# Reading a nanobody interface through its mutants

The starting design was a 124-residue nanobody that had no well-defined position against its target, the small ribosomal subunit protein bS6 from Orientia tsutsugamushi. Every structure and every change in binding described here was computed, not measured.

The target sequence: MRLYELVLIVRPELSSTEIDKLTDELTSIISNYEGKLVKHEYWGMRSLAYKINRNQRAHYIMLAISANNNILQKLKNKIKNNLEIIRSRFIKVKEISQTTSPILKNQSLEQTAIDVTS

The starting nanobody: EVQLVESGGGLVQPGGSLRLSCAASGWTYTIAAMGWFRQAPGQEREFVALISRITGGTDYSDSAKGRFTISRDNAKNTVYLQMNSLKPEDTGVYFCAATVRYVGLRSPSAVKYWGQGTQVTVSS

The two are predicted to dock like this:
């Protein structure tokens, strides 16, 4: 088992309920294959540096996980088959912080700082 | 190993208001949602309100809609229930609840962690 931060970039049209459902599907894969969800954060609706599939904005979600290669492949397959996920990135890390991620602390650089607090 | 500590219960007249608080401690980063259930004497625990810790999305029972407001302070790992226009039917023990799933949240069986409960009594 190794530690990863999975960042999901998701279509802006999804409601809070739909985002929660999507997140539940991915975290269920992790737990079903004996991985662990260590931390999860919603980073808000954010402007994209460039268009992705004609989208200028997206929901950003972070899942900090403990996973092996089998879990990563199952997650990648699930993400690949989900049309609502624009992009994903797995970042291998040595540790997962017990504090709020810097991106949530520096919300003044984002156009929609208030949408992560609602 | 999450602990939930409620406060804010009490005796209030019909039409009055109360604000409940629930602070979570321990490893709270896996909690998906927090909220409130209530139990009147001789009855089962019933769903009142829930707020997603991730998105802030809210869900209310029919009896709570329009009168109760759930809110959160993620920095303090605390949720609040503002209860307005209280009725005698709202009398009961209010339990803070936390779940690790994002769906199926209205059922008591979906709750992973319970508080000990705080009494709310609405009586003239």

Residues are numbered sequentially along each chain, without an antibody numbering scheme. All edits fell in the nanobody's binding loops, CDR1 to CDR3. Each mutant was made from the best design so far, the incumbent, and replaced it only by outranking it.

## 1. I54L and V103K

The first mutant combined I54L in CDR2 with V103K in CDR3, where neither original residue had reliable contacts. Predicted binding improved, and both edits were carried forward.

The nanobody now had a defined pose. L54 rested between the target's helix residue T23 and strand residues H40, E41 and Y42, while K103 grazed the target's D24. Leucine's fit or lysine's positive charge may have helped, but this mutant could not separate them.

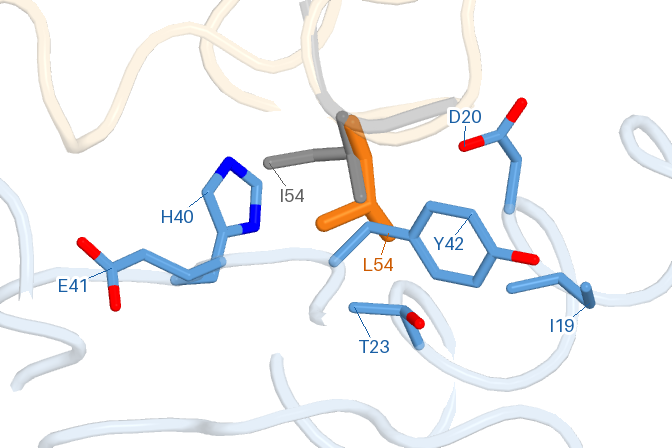
I54L, with the old side chain in gray, the new one in orange and target residues including T23, H40, E41 and Y42 in blue. Each close-up shows one of several predicted models, with close polar atoms joined by dashes; the text goes by what most predictions agree on, which may be fewer bonds.

## 2. A32N and Y102H

A32N changed a CDR1 alanine that brushed target H40. Y102H changed a CDR3 tyrosine that lay against target D20 and D24, its backbone hydrogen-bonded to D24. With this pair, predicted affinity fell sharply.

No reliable pose remained. Crowding at 32 or the smaller, more polar ring at 102 could have been responsible.

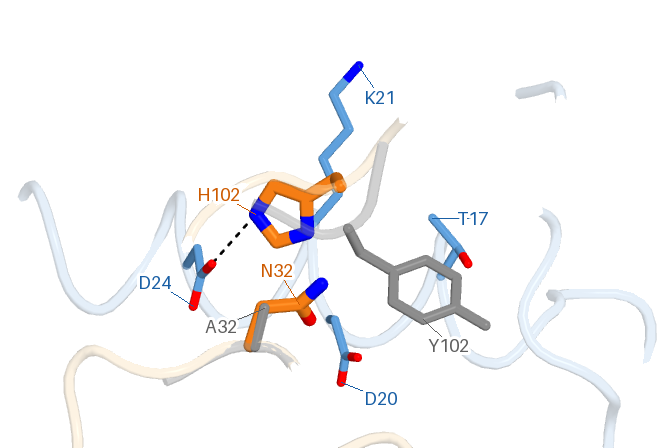
Y102H and A32N near target T17, D20, K21 and D24, with the incumbent laid onto the new pose.

## 3. L54V

L54V shortened the CDR2 leucine nestled against target T23, H40, E41 and Y42. The modelled association seemed to deteriorate greatly.

The nanobody lost its defined placement. Valine is hydrophobic too, but it branches nearer the backbone and reaches less far, so shape probably mattered here.

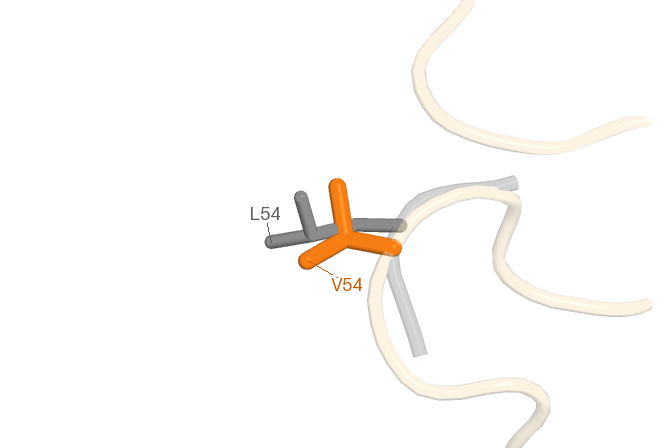
L54V, with the incumbent laid onto the new pose.

## 4. R53L

R53L replaced a CDR2 arginine that hydrogen-bonded to the backbone of target H40. This was predicted to be a far poorer binder than the incumbent.

The pose became uncertain. Leucine's side chain cannot donate a hydrogen bond, and losing a positive charge near acidic target residues may also have hurt.

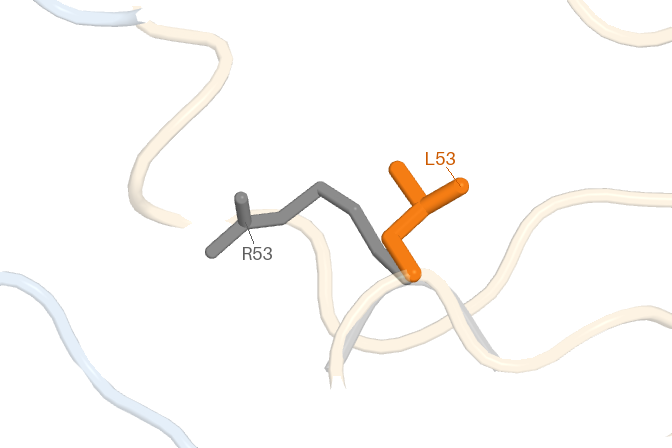
R53L, with the incumbent superimposed on the new pose.

## 5. Y29D

Y29D removed a CDR1 ring that leaned on target K39, Q98 and T99. The tyrosine also hydrogen-bonded to the target backbone at H40, Q98 and T100. The prediction classed this mutant as affinity-reducing.

D29 only skimmed target V38, H40 and Q98. The binder's neighboring W27 lost its hold on V38 and Q98, and new contacts elsewhere did not compensate. A short, charged side chain probably could not replace the ring's packing.

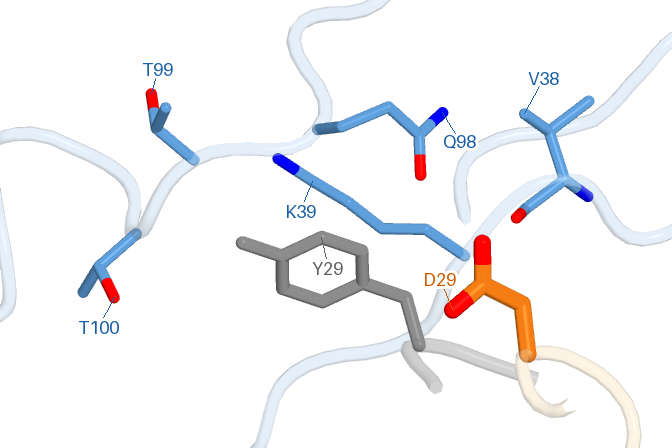
Y29D beside target V38, K39, Q98, T99 and T100.

## 6. W27F

W27F shrank a CDR1 tryptophan that touched target Q98 and hydrogen-bonded to the backbone of target V38. No net effect on binding was predicted, so W27 stayed.

F27 made no lasting contact. The binder's Y29 gained packing on target V38 but lost it on T99, along with its bonds to H40 and Q98. The contacts do not explain why these losses cost so little.

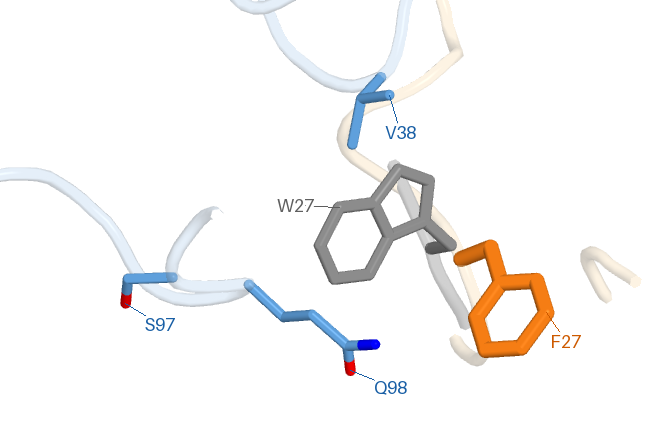
W27F beside target V38, S97 and Q98.

## 7. I31Q and S52N

I31Q altered a CDR1 residue whose backbone bonded to target H40, and S52N a CDR2 serine that hydrogen-bonded to target D20. Carrying both, the nanobody was expected to lose much of its affinity.

It found no dependable pose. Isoleucine may have supported its loop, or asparagine may have been too large for the serine's place.

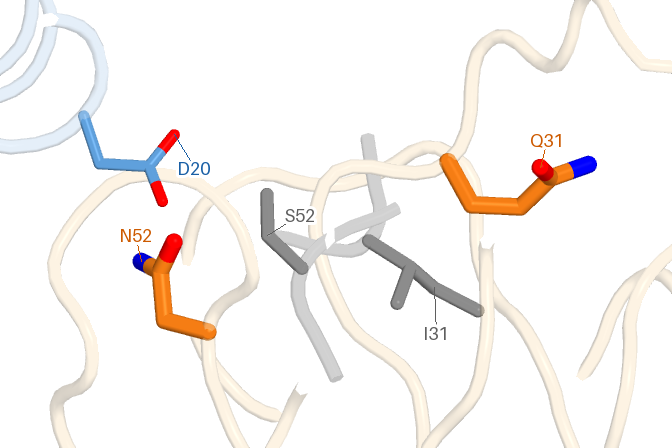
I31Q and S52N with target D20.

## 8. S52Y and L54Q

S52Y and L54Q changed two CDR2 residues: the serine bonded to target D20 and the leucine set against target T23 and H40 to Y42. The computed association appeared far weaker.

New contacts could not be assigned with confidence. Tyrosine's bulk and glutamine's longer, polar chain were both plausible causes.

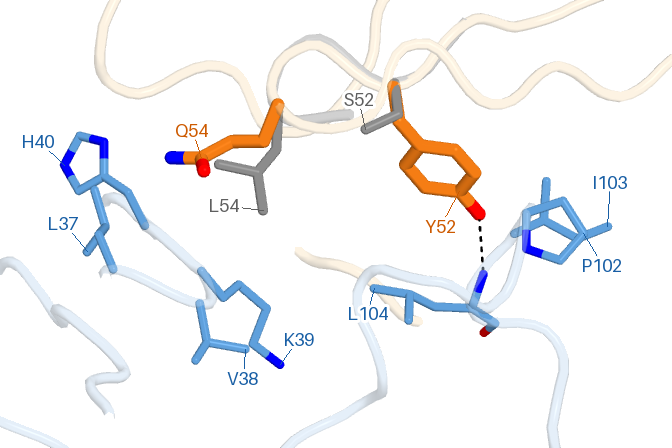
L54Q and S52Y near target L37 to H40 and P102 to L104, with the incumbent laid onto the new pose.

## 9. Y102P and K103S

In CDR3, Y102P replaced the ring lying on target D20 and D24, and K103S the lysine that grazed D24. The prediction was for a poorer binder than the incumbent.

The pose was unresolved. Proline lacks both an aromatic ring and a backbone NH, so it may have disrupted the packing and the backbone bond to D24, though serine could have contributed.

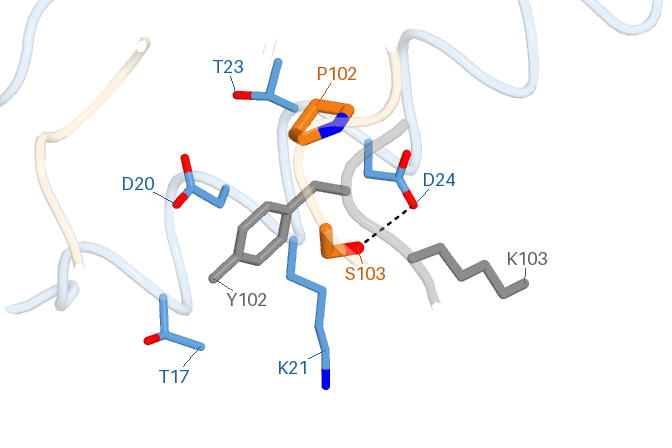
Y102P and K103S beside target D20, K21, T23 and D24.

## 10. Y102W

Y102W enlarged the same CDR3 ring over target D20 and D24. This mutant was computed to be affinity-enhancing and became the incumbent.

W102 kept both contacts and the backbone bond to D24, and also reached target K21. The broader ring probably covered more of the helix, where even charged side chains offer nonpolar carbons to pack against.

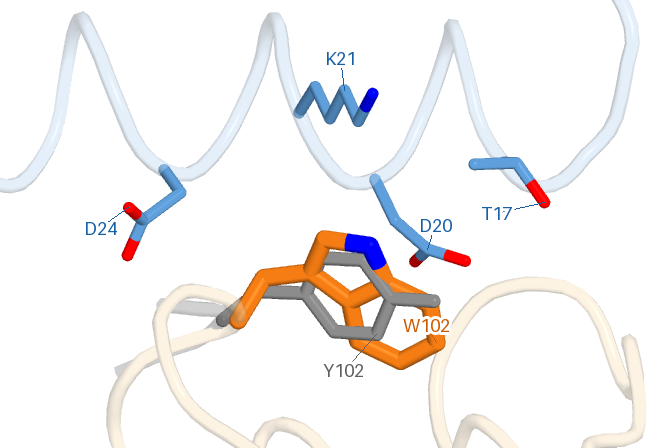
Y102W beside target T17, D20, K21 and D24.

## 11. T30V

T30V swapped a hydroxyl for a methyl on a CDR1 residue that scarcely reached target L37. Predicted binding was essentially unchanged, and the edit was not kept.

V30 settled against target V38, and the binder's T55 met target I114. Added contacts alone evidently did not guarantee a gain.

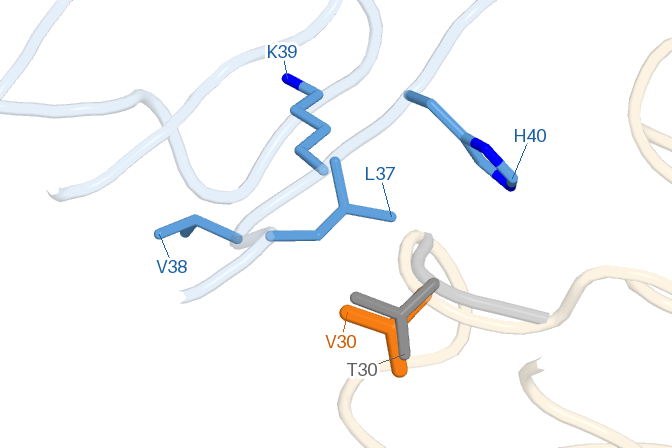
T30V beside target L37, V38, K39 and H40.

## 12. L54N

L54N put a polar side chain where the CDR2 leucine met target T23 and H40 to Y42. Modelled affinity held steady, and leucine stayed.

N54 hydrogen-bonded to target D20 and T23. Among other shifts, the binder's T55 picked up target Y42, while W102 gained a bond to D20 and lost K21. Unlike valine, asparagine branches at the same carbon as leucine, so it may have fitted the same space while trading packing for hydrogen bonds.

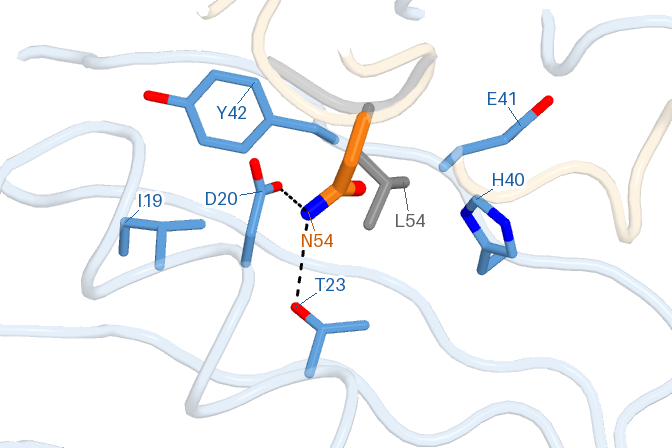
L54N among target D20, T23, H40, E41 and Y42.

## 13. Y29L

Y29L replaced the CDR1 tyrosine that rested on target K39 and Q98 and bonded to the Q98 backbone. The predicted association seemed to hold, leaving the incumbent in place.

L29 kept both packing contacts without the hydrogen bond. Set beside Y29D, this suggested that nonpolar bulk mattered more than the hydroxyl.

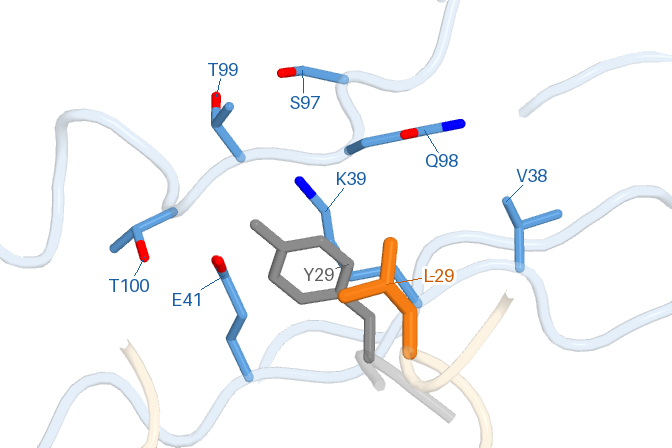
Y29L with target residues including V38, K39 and Q98.

## 14. T30S

T30S trimmed a methyl from the CDR1 threonine at the edge of target L37. The mutant was predicted to bind better than the incumbent and replaced it.

S30 sat more closely against L37. Threonine and valine both branch next to the backbone, so removing that branch may have let the loop approach the strand.

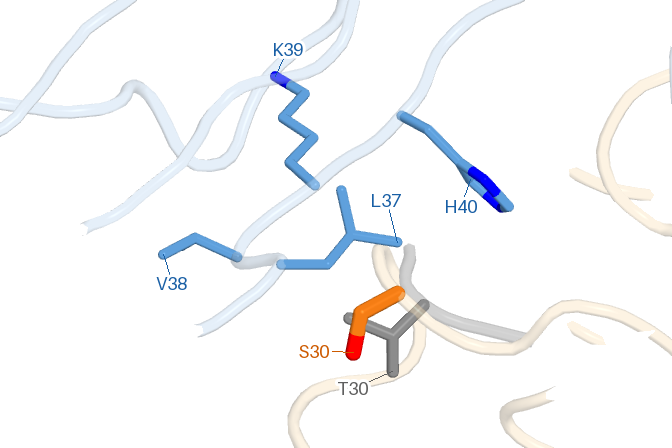
T30S beside target L37, V38, K39 and H40.

## 15. W102Y and K103I

W102Y restored tyrosine where CDR3's tryptophan covered target D20, K21 and D24, and K103I replaced the lysine brushing D24. The pair was computed to be affinity-reducing.

Yet contacts grew. Y102 additionally reached target T23, T27, L37 and H40, and I103 lay on K21 and D24. These contacts do not explain the decline, which agreed with the earlier preference for tryptophan but could also reflect the lost charge.

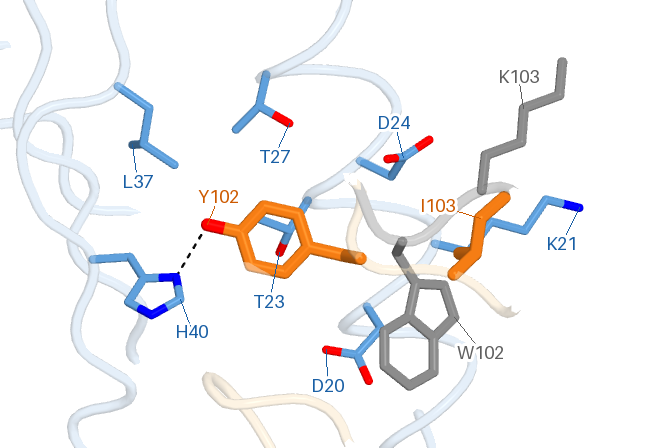
W102Y and K103I with target residues including D20, K21, D24 and H40.

## 16. K103P

K103P put proline in place of the CDR3 lysine lightly touching target D24. No net change in predicted binding followed, and lysine stayed.

P103 made no persistent contact. The binder's W102 lost its packing on D24, while its Y29 gained target T99 and its R53 bonded to the target's H40 backbone. Lysine's charge therefore seemed dispensable.

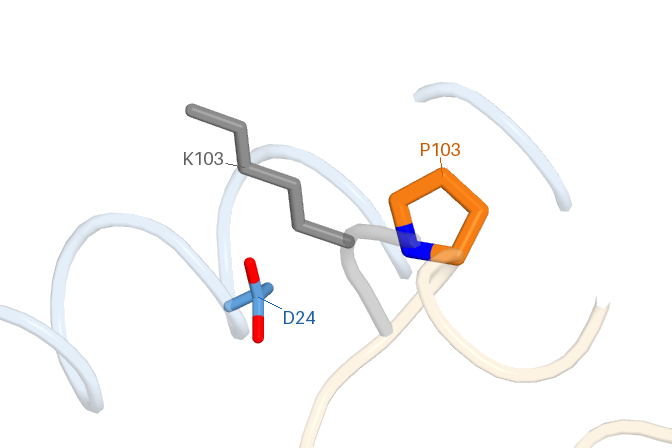
K103P beside target D24.

## The final design and what bS6 favors

The best design was mutant 14, carrying T30S, I54L, Y102W and V103K. It ranked far above the start in predicted binding, with a moderately confident interface.

Its sequence: EVQLVESGGGLVQPGGSLRLSCAASGWTYSIAAMGWFRQAPGQEREFVALISRLTGGTDYSDSAKGRFTISRDNAKNTVYLQMNSLKPEDTGVYFCAATVRWKGLRSPSAVKYWGQGTQVTVSS

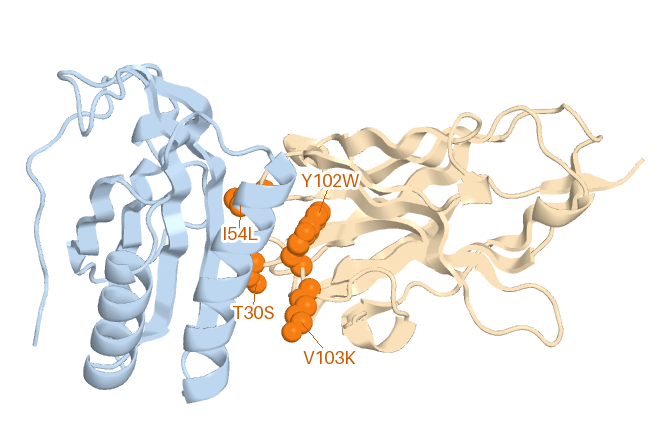
The final complex, with the target in pale blue, the nanobody in pale orange and side chains that differ from the start as orange spheres.

The predictions favor a binder that spans the target's helix around D20 to D24 and its strand from L37 to Y42. Against the helix, they favor a broad aromatic at binder position 102, preferably tryptophan, flanked by an R101 salt bridge to D24 and hydrogen bonds from S52 and T55 to D20. Between helix and strand, binder position 54 suits leucine or the similarly shaped asparagine, with arginine kept at 53. Along the strand and the target's Q98 loop, CDR1 does best with tyrosine or leucine at 29 and a small serine at 30. Binder positions 27 and 103 allow some latitude.

The predictions argue against valine at 54, leucine at 53 and aspartate at 29. They also suggest caution with glutamine at 31, larger residues at 32 or 52, and histidine or proline at 102, although those edits were tried only in pairs.